Side-chain replacements in a minibinder against an actinomycete phosphotransferase

The target is a phosphotransferase enzyme family protein from Actinomycetes, and the sequence used here may be one domain of it. The binding site spans largely hydrophobic helix surfaces and neighbouring loops that mix nonpolar and acidic side chains. The binder has 66 residues in three helices. All structures and effects on binding described here are computed, and none has been measured.

Target sequence: MDQLPLGRDALLRVGGLIRQIHDASEGVKLPATDGWKMLLPAEEPDLMCHNDLAPWNLIMGERWVFIDWDAAGPSTRLWDLAYAAQSFGLLFDEQPVAEAALRLRAVVDGYGADAAMRKALPEALVKRTAAMYDLLESSYRRESSPGPTCT

Starting binder: MSEIEKMIELAKRLPAYTAIYAEAFLNGGDAEKLKKLKKEKSGITKEDWFEFHRLFRRLKKRFRRQ

Structure prediction before any mutation:
């Protein structure tokens, strides 16, 4: 993915594509979750989602297609969209904050998010990012369990 | 410190940095509020951000029991 950050029209299209994916998943019965393991589980999942909607998983050919469904499973529209908004927003220091905020808005506008979703999205962005950090930290401790060391 | 440990320490600031962007989204691009938010940099470079997500993709691949 060499065309980051994407412009407004491209991000509107991304949002619309995510909406189409979610709408196509409506009515699909969720599997029993007692044996289903999610990396970053959503609260009260109600929809089968991709769960890894990111620029490096988007193929922009004649048709735009998200690939790499290895994380797919029970989630919500909000939880899935929050990751997409964060990842396409490119939240690093070297870019203007205002431009990242406009990118977040373009994804949300393209999705056609209603007022309730727009109101809930900022908290979901923070919670999902914190969950990603917690997962990385816990996984590092398990793999790297050096003795009780601070070096 | 290993490169992974360095990335995890930088990623500790990521939730607070995301809060800055979430507030900017709520404020609708108010230039004065956004200028204030920018002064509280996280120290997350472009390279750090992409590497953070690359590490997460590795964890995803380890979770093959979905």
């Amino acid at each position: 993915m060499d065309q980051l950050p994407l412009g407004r029209d491209a991000l509107l299209r991304v949002g619309g594509l995510i909406r189409q994916i979610h709408d196509a998943s409506e009515g699909v019965k969720l599997p029993a979750t007692d044996g289903w393991k999610m990396l970053l589980p959503a609260e009260e999942p109600d929809l089968m989602c991709h769960n890894d909607l990111a620029p490096w998983n988007l193929i922009m050919g004649e048709r735009w297609v998200f690939i790499d469904w290895d994380a797919a499973g029970p989630s919500t529209r909000l939880w899935d969209l929050a990751y997409a908004a964060q990842s396409f927003g490119l939240l690093f220091d070297e870019q203007p904050v205002a431009e990242a905020a406009l990118r977040l808005r373009a994804v949300v506008d393209g999705y056609g998010a209603d007022a309730a979703m727009r109101k809930a999205l900022p908290e979901a962005l923070v919670k999902r990012t914190a969950a990603m950090y917690d997962l990385l930290e816990s996984s590092y401790r398990r793999e790297s369990s050096p003795g009780p060391t601070c070096t | 410190m290993s490169e992974i440990e360095k990335m995890i320490e930088l990623a500790k600031r990521l939730p607070a940095y995301t809060a800055i962007y979430a507030e900017a989204f709520l404020n609708g691009g108010d230039a004065e509020k956004l200028k204030k938010l920018k002064k509280e940099k996280s120290g997350i470079t472009k390279e750090d951000w992409f590497e953070f997500h690359r590490l997460f993709r590795r964890l995803k691949k380890r979770f093959r029991r979905q």

Target residues are always labelled as such, and all others belong to the binder. Each mutant is built on, and compared with, the best design so far, called the incumbent.

1. A11I, in helix 1, is predicted to be neutral. Alanine only grazes target Y133, whereas isoleucine packs against the ring. That extra contact brings no net advantage, and the starting design remains the incumbent.

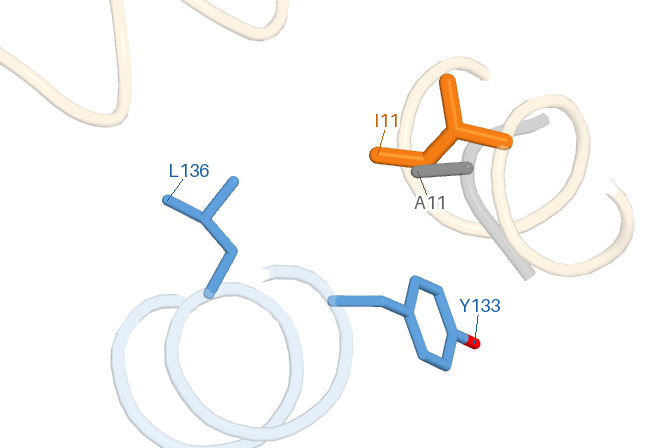
A11I beside target Y133 and L136, with the old side chain in gray, the new one in orange and target residues in blue. These views use one predicted model apiece and draw its polar contacts as dashes; the text follows the consensus of the predictions, so the two can differ.

2. With S42T, in helix 2, the modelled interface is about as good as before. Both small hydroxyl side chains make only marginal contact with target D93, so the added methyl group seems to have little to do. The replacement is not kept.

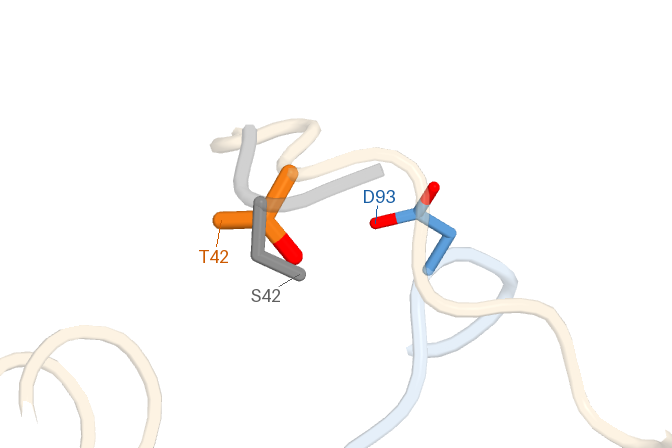
S42T beside target D93.

3. I8T in helix 1 and K46R in helix 3 are together predicted to be neutral, and neither is retained. Position 8 trades packing against target L136, E137 and Y140 for a hydrogen bond to target E137, perhaps an even exchange. Arginine, like lysine, lies against target F92 and bonds through its backbone to target E94.

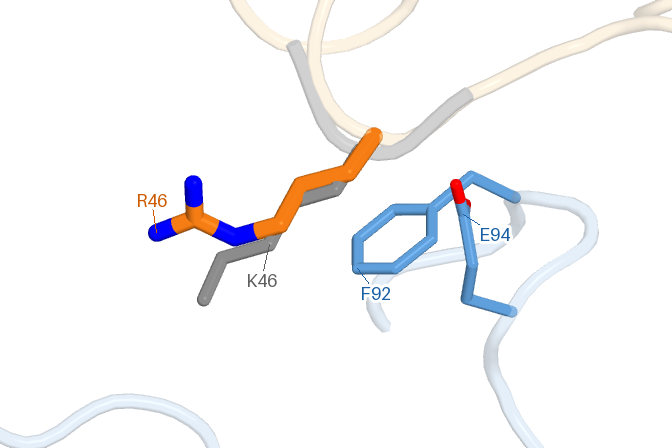
K46R with target F92 and E94.

4. A11S leaves predicted binding essentially unchanged, so the incumbent stays. Serine merely brushes target Y133 and L136. Since isoleucine is also tolerated, this position appears to demand neither close packing nor a hydrophobic side chain.

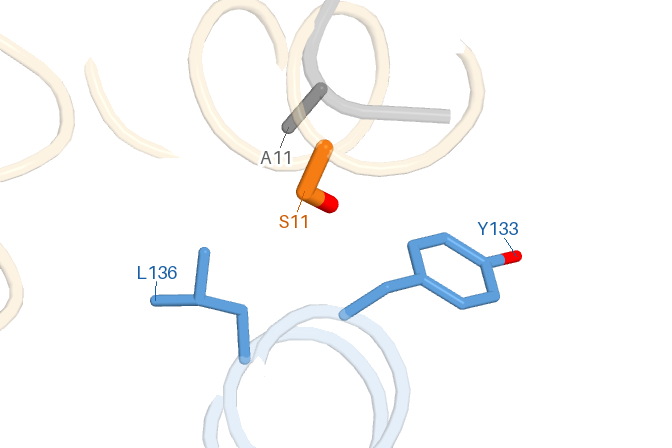
A11S near target Y133 and L136.

5. K35E, in helix 2, gives a far better predicted binder. Lysine has no lasting contact with the target, but glutamate packs against target V97 and hydrogen-bonds to its backbone. A carboxylate can accept a hydrogen bond from a backbone amide, which lysine cannot, and this plausibly explains the gain. The mutant becomes the incumbent.

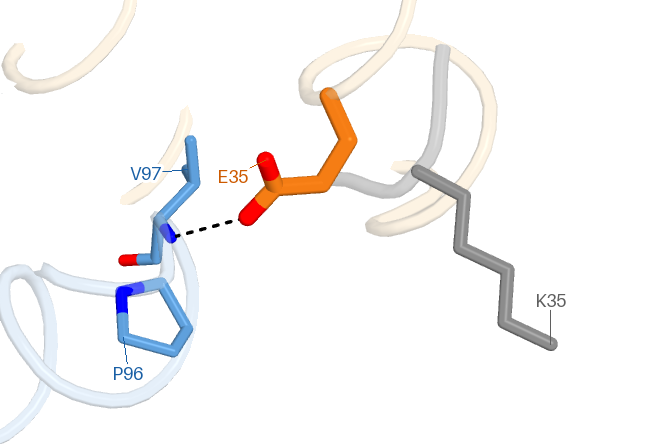
K35E with target P96 and V97.

6. A19Y, in helix 1, is predicted to be deleterious and is dropped. Despite its size, tyrosine engages target V126 no more than alanine does. Elsewhere, I44 loses a backbone hydrogen bond to target D93 and F50 leaves target F92, so the cost may be indirect.

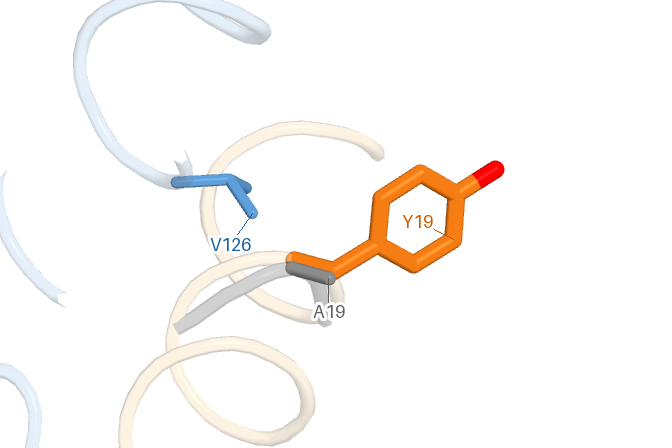
A19Y near target V126.

7. When K12L in helix 1 is combined with F56Y in helix 3, the modelled interface deteriorates. Leucine preserves the contact with target Y133. Tyrosine keeps target L40, M132 and L135 but exchanges target L136 for L39, while E5 loses its hold on target Y140. A hydroxyl may be costly in such nonpolar surroundings, although the two replacements cannot be judged separately. Neither is kept.

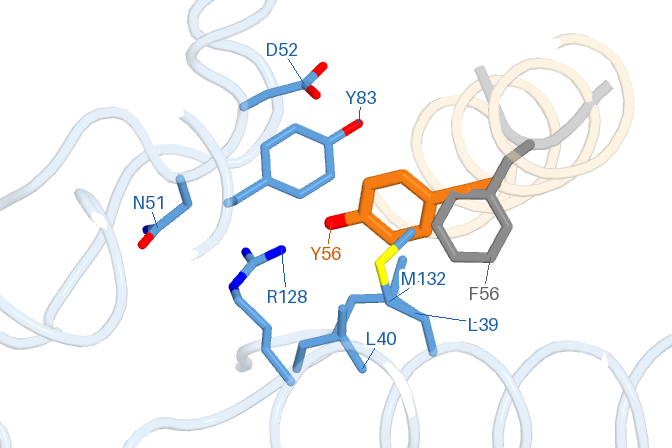
F56Y among target residues including L39, L40 and M132.

8. The modelled interface improves with P15L, in helix 1. Both residues rest against target T129 and A130, so their contacts alone do not explain the result. Leucine may favor a more regular helix, because proline lacks the amide hydrogen used in helical bonding. Further along, Y21 shifts its hydrogen bond from the backbone of target F92 to that of target A85. P15L joins K35E in the incumbent.

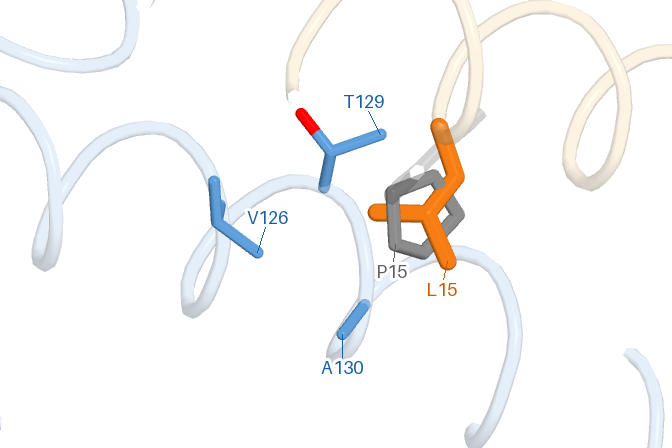
P15L with target V126, T129 and A130.

9. The W49Q mutant, altered in helix 3, is expected to be a weaker binder and is set aside. Tryptophan spreads across target W56, S87, L90, L91 and F92. Glutamine packs only against target L90, and its hydrogen bond to the backbone of target L91 apparently cannot make up for the lost aromatic surface.

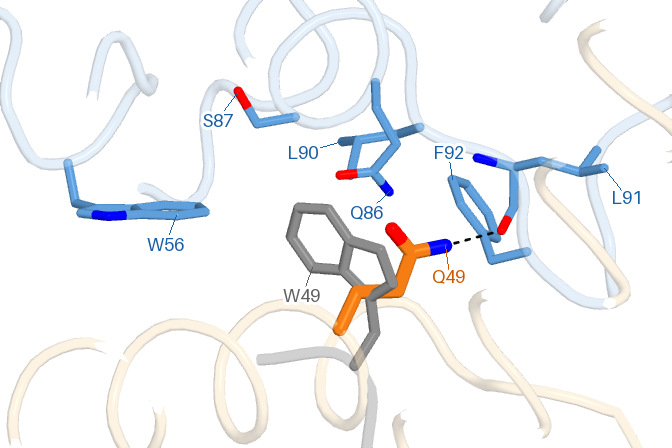
W49Q among target W56, S87, L90, L91 and F92.

10. Pairing L14S in helix 1 with R57M in helix 3 makes a much poorer predicted binder. L14 sits against target Q86, L91 and T129, and R57 against target W56, whereas their replacements hardly reach the target. Lost packing at either position could be responsible, and both original residues stay.

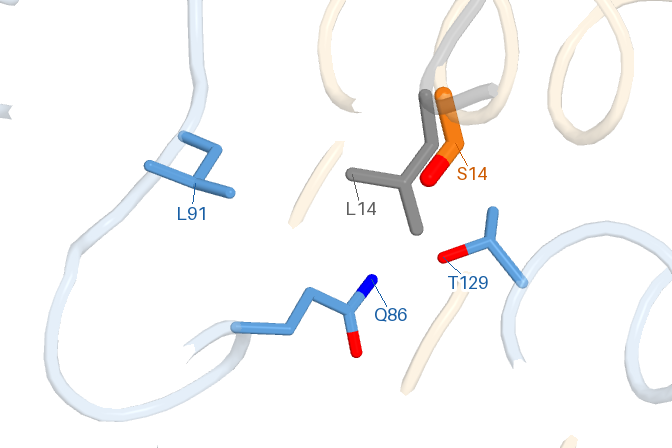
L14S with target Q86, L91 and T129.

11. E35R with F56Y is predicted to be strongly deleterious, and the pair is rejected. Arginine gives up the packing against target P96 and the bond to the backbone of target V97, leaving it as unengaged as the original lysine. Tyrosine retains target M132 but loses target L40 and L136. This fits a need for a hydrogen-bond acceptor at position 35, though F56Y may share the blame.

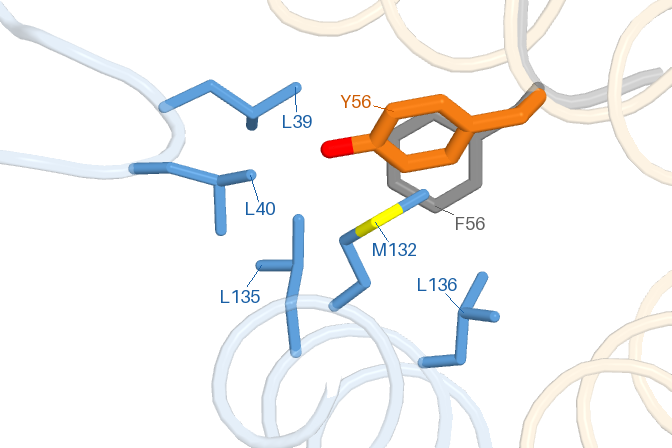
F56Y with target L39, L40, M132, L135 and L136.

12. With A11G and A19M, both in helix 1, the modelled interface deteriorates sharply. Glycine largely loses alanine's contact with target Y133, while methionine gains packing against target V126. Glycine may destabilize the helix, or bulk at position 19 may be unwelcome, as A19Y suggests. The incumbent keeps both alanines.

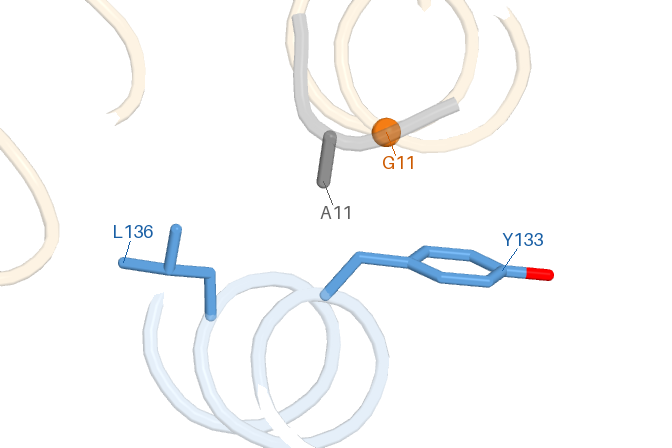
A11G near target Y133 and L136.

13. W49F and L59F, both in helix 3, are predicted to be neutral as a pair and are not adopted. F49 holds target L90, L91 and F92 but no longer covers target W56 and S87. F59 packs against target L135, L136 and S139, a surface that leucine scarcely reaches. Either a smaller ring suffices at position 49, or the gain at 59 offsets a loss.

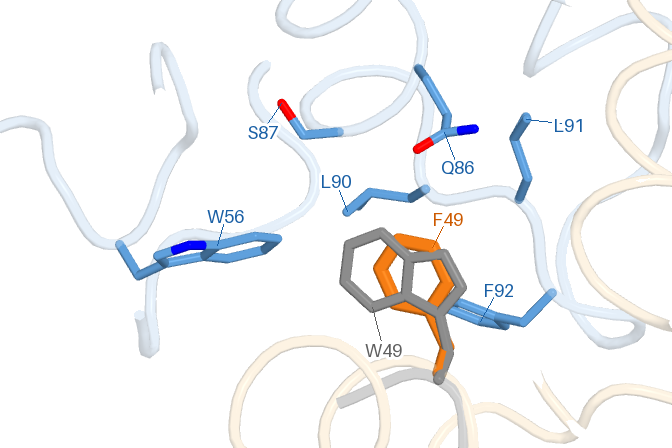
W49F among target W56, S87, L90, L91 and F92.

14. Y21A in helix 1 together with F63K in helix 3 is predicted to be beneficial. Alanine gives up tyrosine's bond to the backbone of target A85 and its packing against target L91, A100, A101, L104 and L125. However, Y17 now reaches target A100 and T18 reaches target L91, so removing the ring may let its neighbours settle closer. Lysine keeps target L39, exchanges target K37 and M38 for L135, and hydrogen-bonds to target S139. Either replacement could drive the gain, and both enter the incumbent.

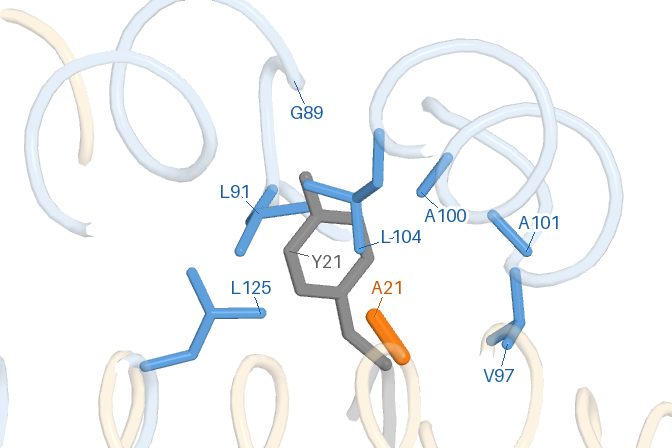
Y21A among target L91, V97, A100, A101 and L104.

15. The mutant carrying M7I in helix 1 and H53M in helix 3 is expected to be a much weaker binder and is discarded. Position 7 moves from target L136 to Y140, while position 53 keeps target W56 and adds target M132. E5 also loses target Y140 and I8 loses target L136. The start of helix 1 may be displaced, but neither replacement can be singled out.

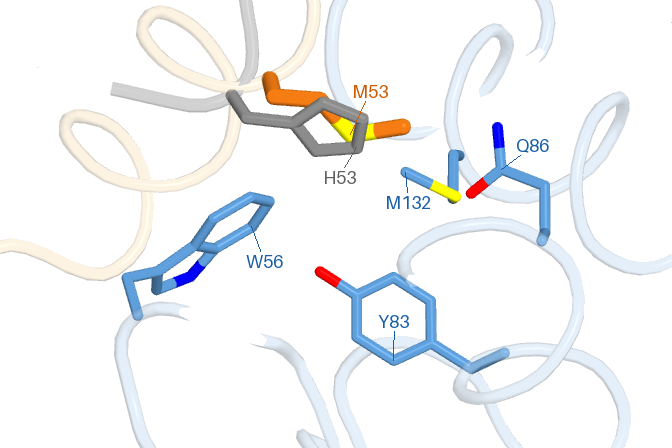
H53M with target W56, Y83, Q86 and M132.

16. M7W alone yields a poorer predicted binder, so methionine stays. It packs against target L136, which tryptophan only skims, and the mutant also loses the bond between K63 and target S139. A flexible, unbranched chain may fit here better than a rigid ring or the branched isoleucine.

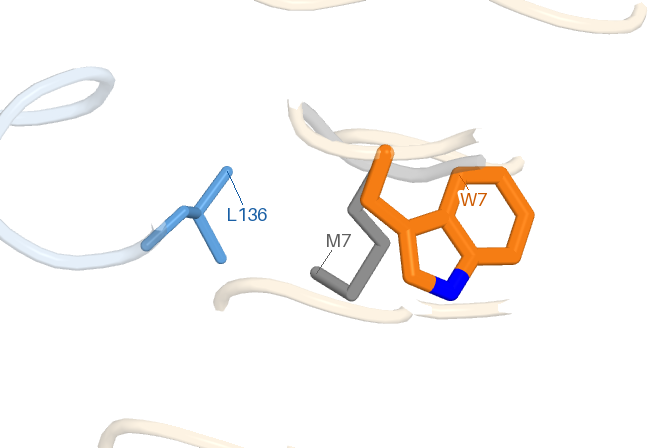
M7W beside target L136.

17. I20F in helix 1 with K46A in helix 3 is predicted to be deleterious, and neither is carried forward. Their own contacts offer no explanation, since position 20 still meets target V97 and position 46 still meets target F92 and E94. The cost may lie in helix 2, where L34 leaves target V97 and K38 loses its salt bridge to target D93.

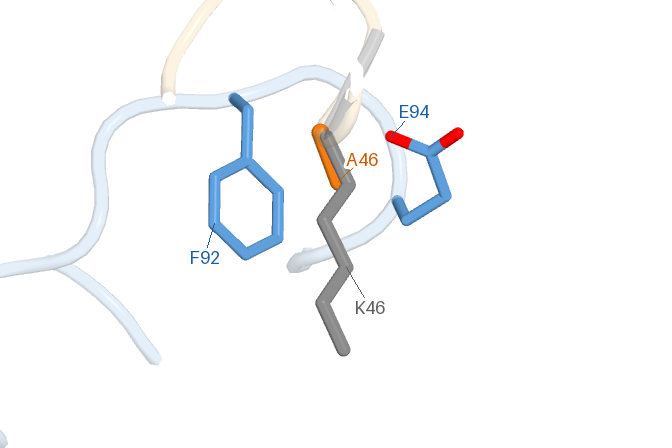
K46A with target F92 and E94.

The best design of the series carries P15L, Y21A, K35E and F63K. It is a far better predicted binder than the starting design, and its interface is modelled with confidence.

Final binder: MSEIEKMIELAKRLLAYTAIAAEAFLNGGDAEKLEKLKKEKSGITKEDWFEFHRLFRRLKKRKRRQ

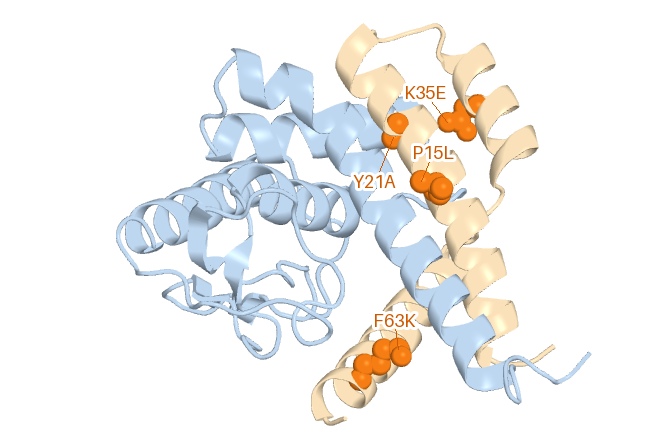
The final complex, with the target in pale blue, the binder in pale orange and side chains that differ from the start as orange spheres.

The predictions favor broad hydrophobic packing supported by well-placed polar groups. The clearest preference is for glutamate at position 35, within hydrogen-bonding reach of the backbone of target V97. Leucine is preferred to proline at position 15, and position 49 appears to need an aromatic ring over target L90, L91 and F92. Alanine at 21 and lysine at 63 are favored as a pair.

In the final model, M7 packs against target L136, L14 against target T129, F56 against target L40, M132 and L136, and H53 and R57 against target W56. The predictions support keeping these residues, although only M7 is tested alone. Untested positions also carry the interface: Y17, F25 and F52 cover hydrophobic patches, while K38, K60 and K61 pair with target D93, D52 and D70, respectively.

The predictions argue against a positive charge at 35, glutamine at 49 and large rings at 7 or 19. Evidence from pairs also cautions against glycine at 11, serine at 14 and tyrosine at 56. Added bulk alone is no reliable route to stronger predicted binding, so each replacement should also be judged by what happens to the contacts around it.